The starting design was a nanobody whose three CDR loops lay against a helical stretch and neighbouring strand residues of its target, a nucleotidyltransferase domain-containing protein from Vulcanisaeta. All structures and binding outcomes described here were computed, and none was measured.

Target sequence: MNIEEVILEATKIVTPSPEEKVKVMNVANDILKLLTSELLKRNYRNFDVTIQGSVAKDTWLPGDRDIDIFIVLSRDYFNMIKDGSIINDLIGIAVENNINWNIKYAQHPYIQFLIDDFEIDVVPCIRINLVRNH

Starting nanobody: QVQLVESGGGLVQAGGSLRLSCAASGFTSPIIEMAWYRQAPGKEREWVAAIAVVLGITKYADSVKGRFTISRDNAKNTVYLQMNSLKPEDTAVYYCYVLSVREYWGQGTQVTVSA

The two are predicted to dock like this:
């Protein structure tokens, strides 16, 4: 269950148009690719970047521009999450790519990218390895 | 113990200036961001300005761009808000905000801008 440790669900279900679905998924996939390549350039290893929440479950509402992306990191990165190093690297990625951003807080700090009318929450987290017989 | 100590508020005439300070102490984890928020009577608290501490990047709400400047003294963990060309609509309680492993809020300092 390495990628599924955090799943966000939408509270409302409405069917968006096919064109809206394609646009949302293109933005999400573009950010996923960007984060993956930029983190590799910064010598991150043993991580996955995954799209979560209503976009991943196809349960989002028309006009809903909230995209949730999780950076699932191995436990080796715990101190870098705790000391804010990963958040600072994400700020650097946004700056280098001319992406507007905000720093946000819920239970942990995260970054929000603002692209056109999309709000993309980018949340670092630690992979929880649920061992199931190996 | 984490402490945020705000100062520099007061009464000023429109067109005047004030400088707010927030001294942050007692942090055991690195600070990610320092910011100022404000809340006018009967209104929701709104973001005013922020500085991303490591890269030194500053950001401003549209309503204060060109009039306010956020800055930081790296040696003292003190954030400042220089407020110039003050308007009556800038009247509010101004709150210091610091983000580390969690968020911290100051007690607030009153700024009153008279016509």
């Amino acid at each position: 269950m390495n990628i599924e440790e955090v799943i966000l669900e939408a509270t409302k279900i409405v069917t968006p148009s096919p064109e809206e679905k394609v646009k949302v998924m293109n933005v999400a996939n573009d950010i996923l690719k960007l984060l993956t390549s930029e983190l590799l350039k910064r010598n991150y290893r043993n991580f996955d970047v995954t799209i979560q929440g209503s976009v991943a479950k196809d349960t989002w509402l028309p006009g809903d521009r909230d995209i949730d992306i999780f950076i699932v990191l191995s436990r080796d990165y715990f101190n870098m999450i705790k000391d804010g190093s990963i958040i600072n690297d994400l700020i650097g990625i946004a700056v280098e790519n001319n992406i507007n951003w905000n720093i946000k807080y819920a239970q942990h700090p995260y970054i929000q990218f603002l692209i056109d009318d999309f709000e993309i929450d980018v949340v670092p987290c630690i992979r929880i390895n649920l061992v199931r017989n190996h | 113990q984490v402490q945020l100590v705000e100062s520099g508020g007061g009464l000023v005439q429109a067109g005047g200036s004030l400088r707010l300070s927030c001294a942050a102490s007692g942090f055991t984890s690195p600070i990610i961001e320092m910011a100022w928020y404000r809340q006018a009577p009967g209104k929701e608290r709104e973001w005013v300005a922020a500085i991303a501490v490591v890269l030194g990047i500053t950001k401003y709400a549209d309503s204060v761009k060109g009039r306010f400047t956020i800055s930081r003294d790296n040696a003292k963990n003190t954030v400042y808000l220089q407020m110039n060309s003050l308007k009556p609509e800038d009247t509010a309680v101004y709150y210091c905000y610091v983000l580390s492993v969690r968020e911290y809020w100051g007690q607030g300092t009153q700024v009153t801008v008279s016509a």

Numbering is sequential along each chain rather than by antibody convention, and residues are the nanobody's unless marked as the target's. CDR1 reached target D83, G84, I87, I103 and P109. CDR2 covered target N88, I91 and W101, while CDR3 gathered around target Y105.

The first variant combined P30→I, I57→P and R102→S, replacing residues that rested on target D83, W101 and Y105, respectively. It ranked far worse than the start and could not be placed reliably on the target. Removing one proline and adding another may have distorted the loops.

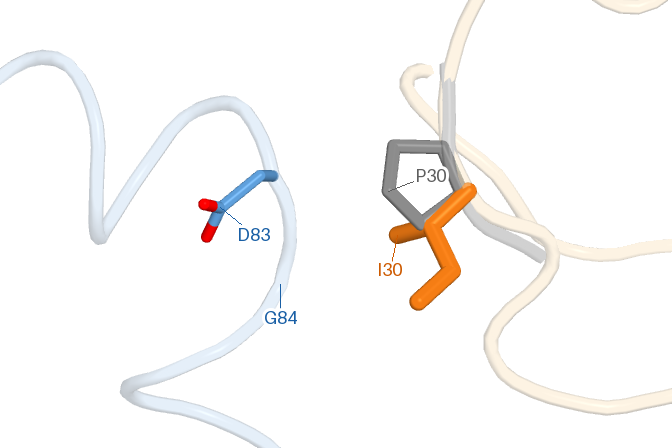
P30→I is overlaid on the earlier pose beside target D83 and G84, with the old side chain gray, the new one orange and target residues blue. The close-ups each come from a single predicted structure, whose polar contacts are dashed; the text counts only contacts that most of the models share.

Next came I57→H, S100→T and R102→Y. I57 had contacted target W101, S100 had grazed target P109, and R102 had leaned on target Y105. The variant scored below the start. H57 and T100 kept similar contacts, but Y102 only brushed target Y105. Elsewhere, V101 gained target D83 and I32 lost target P109, so looser nonpolar packing may have contributed.

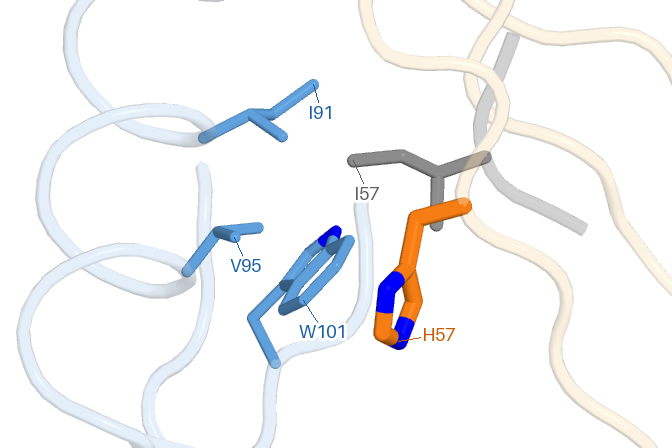
I57→H is shown with target I91, V95 and W101.

V54→K alone changed a CDR2 residue lying against target N88. Predicted binding was stronger, and this variant became the running best. K54 met the same asparagine, so no new partner explained the gain. A flexible, charged side chain may have suited that polar spot better than valine.

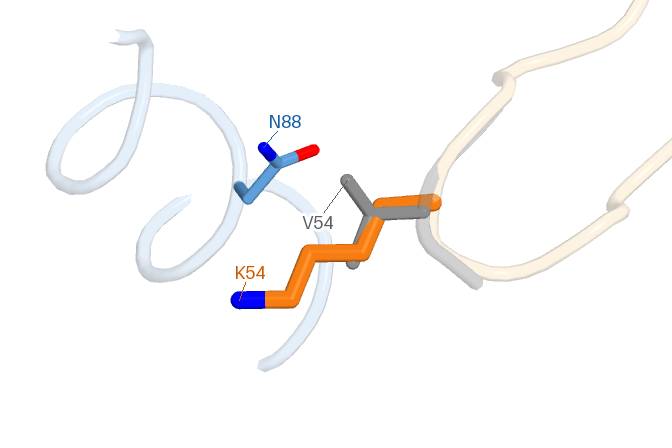
V54→K is shown beside target N88.

With K54 carried forward, I32→S altered the CDR1 residue seated on target G84 and P109. The variant scored far below the running best, with no dependable bound model. Small, polar serine probably could not fill the space against glycine and proline as isoleucine had.

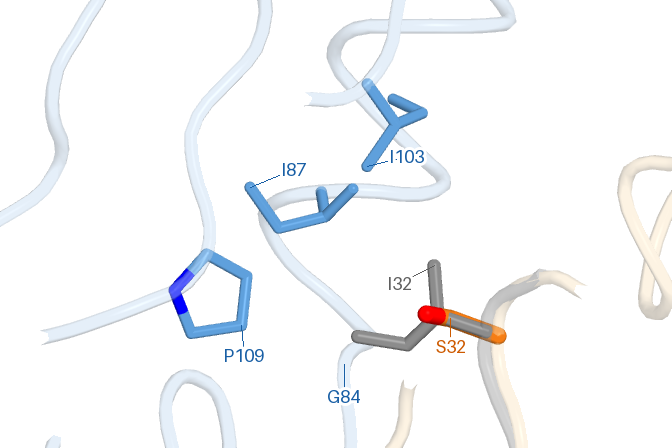
I32→S is overlaid on the earlier pose among target G84, I87, I103 and P109.

K59→S replaced a CDR2 lysine that both lay against target W101 and hydrogen-bonded to its backbone. Predicted binding was far weaker, and the nanobody's placement became uncertain. Serine was presumably too short to supply either interaction.

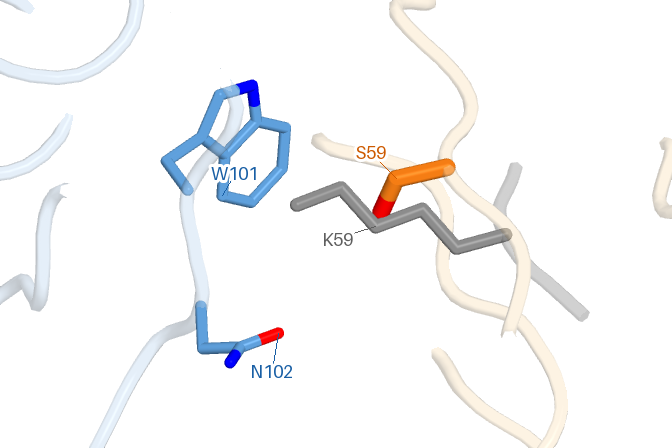
K59→S is shown with target W101 and N102.

L55→F, K59→L and L99→I were made together, at positions touching target I91, target W101, and target Y105 and P109, respectively. This combination ranked far worse and gave no trustworthy pose. Leucine could not offer the lysine's side-chain hydrogen bond, although the other mutations may also have hurt.

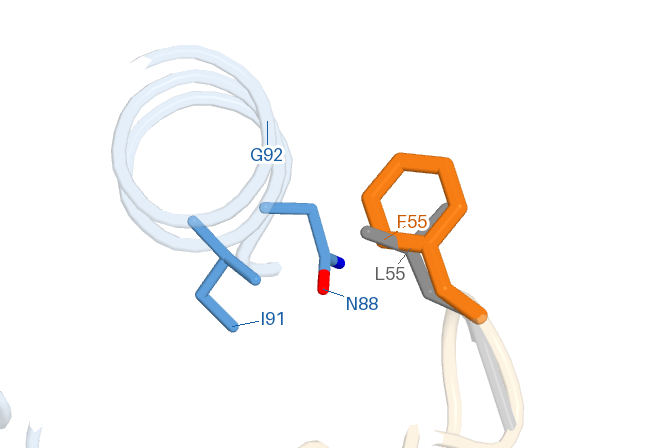
L55→F is overlaid on the earlier pose near target N88, I91 and G92.

Another variant carried S29→R, E33→N and S100→H. E33 had rested on target I103, while the serines had skimmed target K82 and P109, respectively. It scored far below the running best, without a reliable complex to inspect. Repulsion between R29 and target K82 was one possible cause.

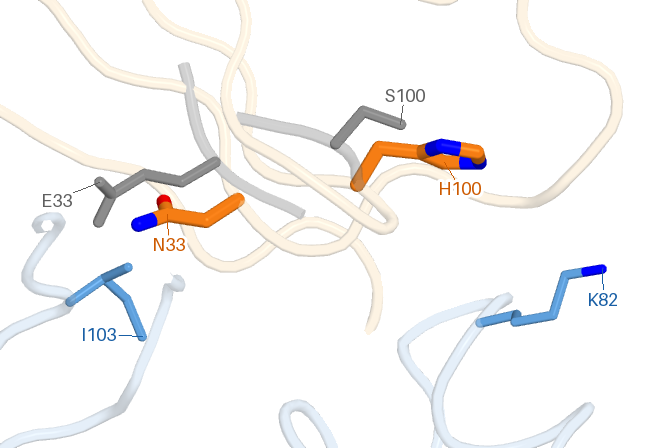
E33→N and S100→H are shown with target K82 and I103.

E33→L, A52→I and V101→F changed residues lying on target I103, on target W101, and loosely near target K82, Y105 and P109, respectively. The ranking was far worse, and no clear binding mode emerged. Added bulk at 52 or 101 might have crowded the interface.

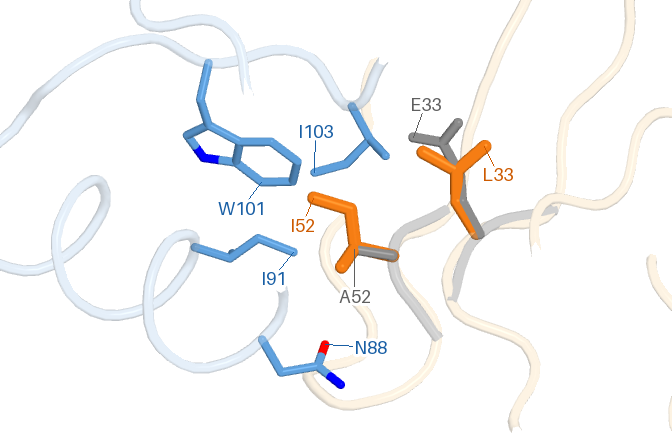
A52→I and E33→L are overlaid on the earlier pose with target N88, I91, W101 and I103.

I32→L, K54→N and I57→Y altered the contacts with target G84 and P109, target N88, and target W101, respectively. Predicted binding was much weaker, and the pose was unresolved. The variant gave up the helpful K54 and reshaped two nonpolar side chains, so the cause could not be assigned.

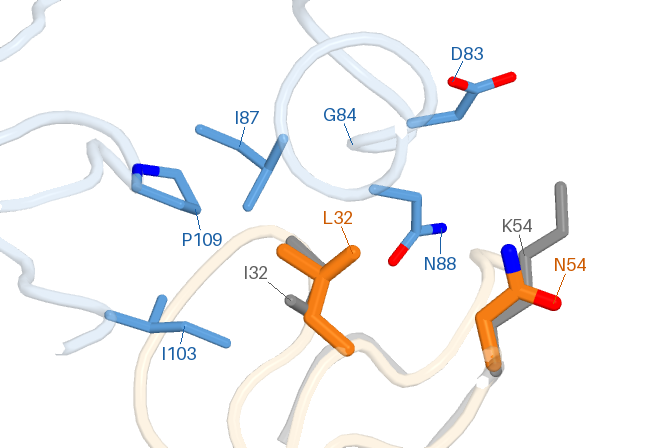
I32→L and K54→N are shown with target D83, G84, I87, N88, I103 and P109.

Within CDR3, Y97→M, L99→I and R102→Q replaced residues that all met target Y105, Y97 only faintly. L99 also lay on target P109. The variant ranked far worse and lacked a credible pose. Moving the branch point of residue 99 toward the backbone may have spoiled its fit against those rings.

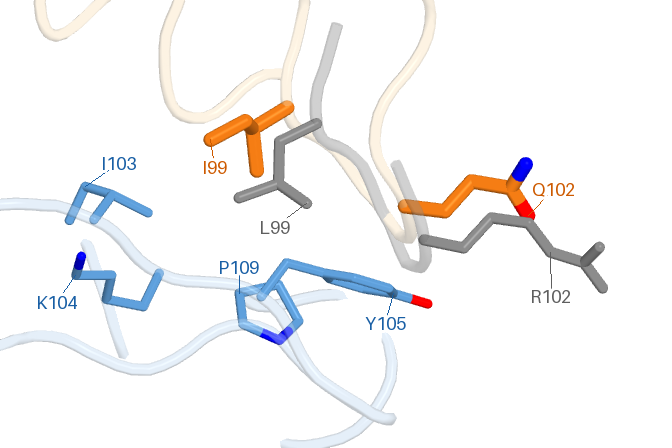
L99→I and R102→Q are shown with target I103, K104, Y105 and P109.

K54→V restored the original residue beside target N88, accompanied by K59→H at target W101 and V101→N at the edge of target K82, Y105 and P109. The result scored far below the running best and had no reliable placement. This was consistent with the single mutations, which had favored lysine at both 54 and 59.

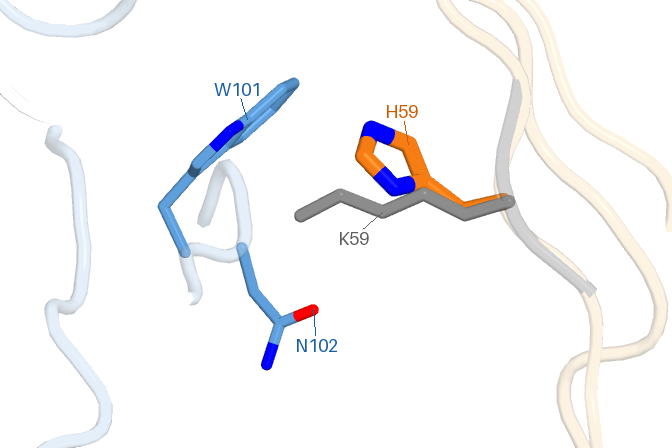
K59→H is overlaid on the earlier pose beside target W101 and N102.

S29→Y, E33→L and R102→S followed. S29 had grazed target K82, E33 had contacted target I103, and R102 had contacted target Y105. The variant ranked better, and all three mutations joined K54 in the running best. Y29 now lay against target K82 and L33 against target I103, while S102 scarcely reached target Y105. I32 picked up target I87, I57 shifted from target W101 to target V95, and K59 added a hydrogen bond to target N100.

Leucine plausibly matched target I103 better than glutamate, and tyrosine offered a broad face to the target lysine. Neither was isolated, however, and E33→L and R102→S had each appeared in a losing variant, so the accompanying mutations mattered.

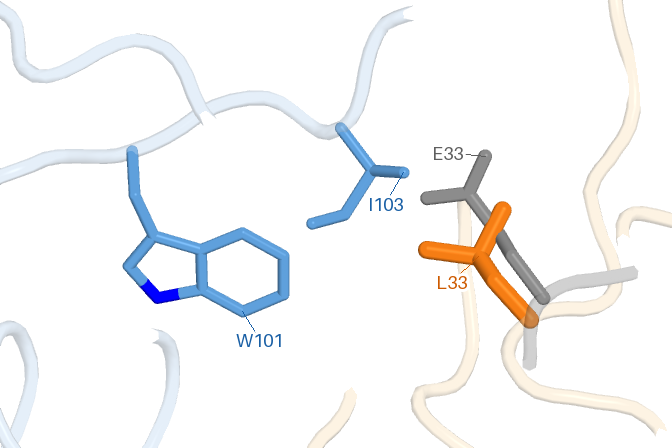
E33→L is shown with target W101 and I103.

On this background, Y29→F, L33→I and S100→F modified the contacts with target K82 and I103 and a marginal one with target P109. Predicted binding was far weaker. Those contacts persisted, F29 also reached target D83, and F100 brushed target K82, but P30 lost target D83. CDR1 may have shifted, though the contacts did not explain so large a drop.

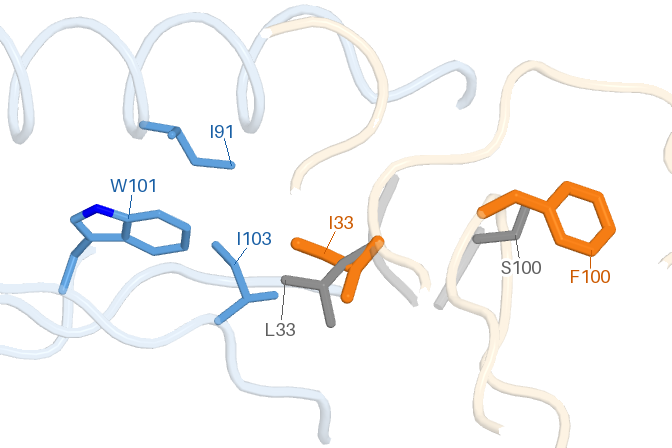
L33→I and S100→F are shown with target I91, W101 and I103.

L55→S, L99→I and S100→P were then combined. L55 had covered target I91, L99 had spanned target I103, Y105 and P109, and S100 had skimmed target P109. The variant scored far below the running best, leaving its binding geometry uncertain. Lost hydrophobic packing and a proline-constrained CDR3 were both plausible causes.

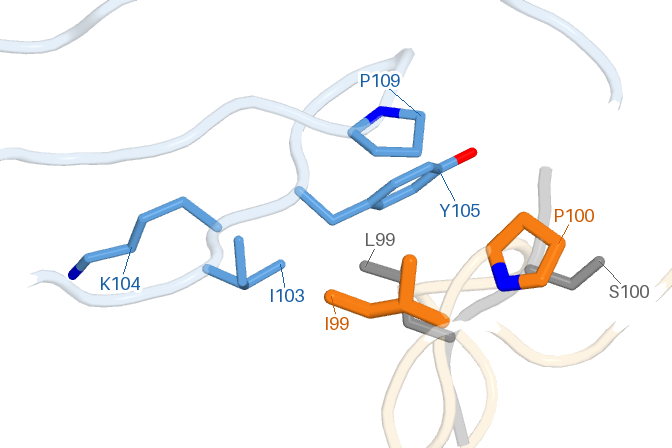
L99→I and S100→P are overlaid on the earlier pose with target I103, K104, Y105 and P109.

P30→Y alone replaced the CDR1 proline resting on target D83. It ranked far worse. Y30 kept that contact and even added a hydrogen bond to target N88, so the contacts did not account for the loss. Proline's rigid ring may have been holding the loop in a favorable shape.

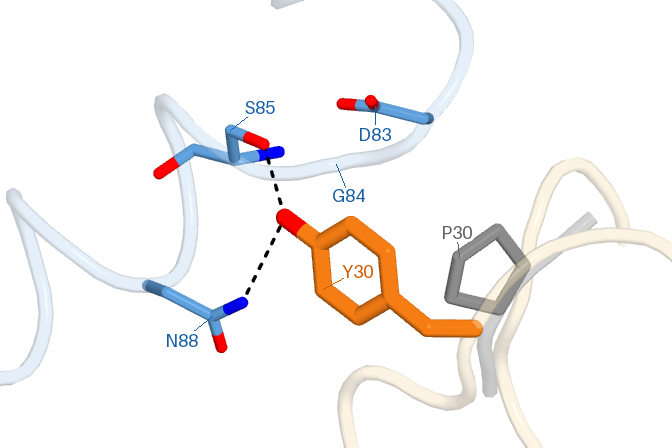
P30→Y is shown with target D83, G84, S85 and N88.

Y29→G, I32→L and S100→N changed residues lying on target K82, on target G84, I87 and P109, and lightly on target P109, respectively. Predicted binding was weaker. G29 made no lasting contact, L32 lost target G84, and L99 lost target I103, while residue 100 stayed peripheral. Reduced packing, chiefly in CDR1, was the likely reason.

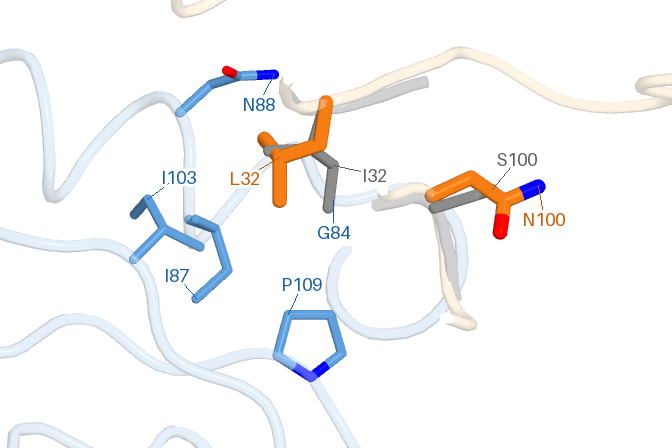
I32→L and S100→N are shown with target G84, I87, N88, I103 and P109.

I32→L was also tried with A52→S and L55→I. I32 had sat on target G84, I87 and P109, A52 had grazed target I91 and W101, and L55 had pressed on target I91. The variant ranked far worse, with no convincing bound arrangement. This largely nonpolar surface may have been sensitive to altered branching or an added hydroxyl.

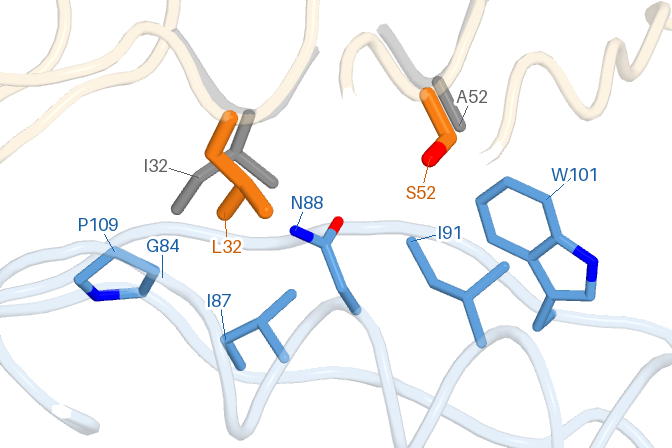
I32→L and A52→S are shown with target G84, I87, N88, I91, W101 and P109.

I57→V, V101→A and S102→Y replaced residues that contacted target V95, contacted target K82 and brushed target Y105, respectively. The variant scored above the running best, and all three mutations were kept. V57 retained target V95, A101 only skimmed target K82, Y105 and P109, and Y102 hydrogen-bonded to target K82. The smaller A101 may have made room for this bond, which Y102 had not formed in the earlier losing variant that retained V101.

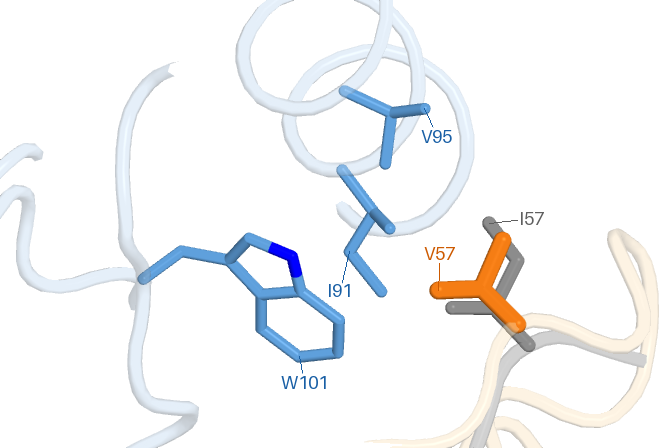
I57→V is shown with target I91, V95 and W101.

That variant was the best overall. It ranked far better than the start, had a confidently predicted interface, and carried S29→Y, E33→L, V54→K, I57→V, V101→A and R102→Y.

Final nanobody: QVQLVESGGGLVQAGGSLRLSCAASGFTYPIILMAWYRQAPGKEREWVAAIAVKLGVTKYADSVKGRFTISRDNAKNTVYLQMNSLKPEDTAVYYCYVLSAYEYWGQGTQVTVSA

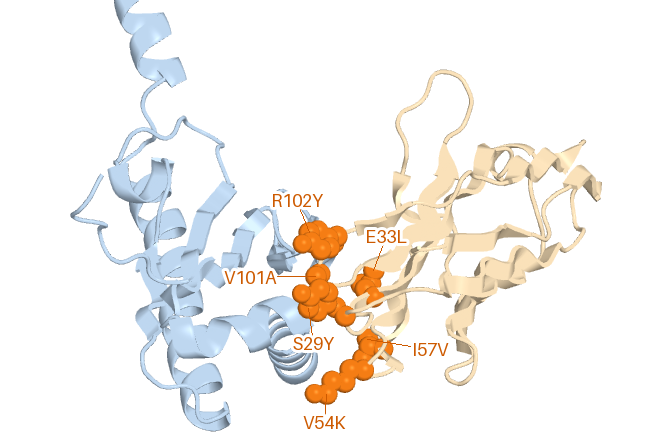
The whole final complex is shown with the target pale blue, the nanobody pale orange and side chains differing from the start as orange spheres.

Overall, the predictions favored a closely fitted aliphatic core: I32 on target G84 and I87, L33 on target W101 and I103, A52 and L55 on target I91, V57 on target V95, and L99 on target I103, Y105 and P109, with E103 also against target Y105. Around it they favored proline at 30 beside target D83, lysine at 54 by target N88, and lysine at 59, long enough to lie along target W101 while bonding to its backbone and to target N100. Target K82 was best served by tyrosines at 29 and 102, alongside a small residue at 101.

Single mutations supported P30, I32, K54 and K59 directly, whereas the other preferences rested on combinations or modelled contacts. The clearest changes to avoid were serine at 32 or 59 and tyrosine at 30. Swaps between leucine and isoleucine at 32, 33, 55 or 99 appeared only in losing variants, which suggested, without isolating the effect, that this surface wanted a particular side-chain shape as well as hydrophobicity.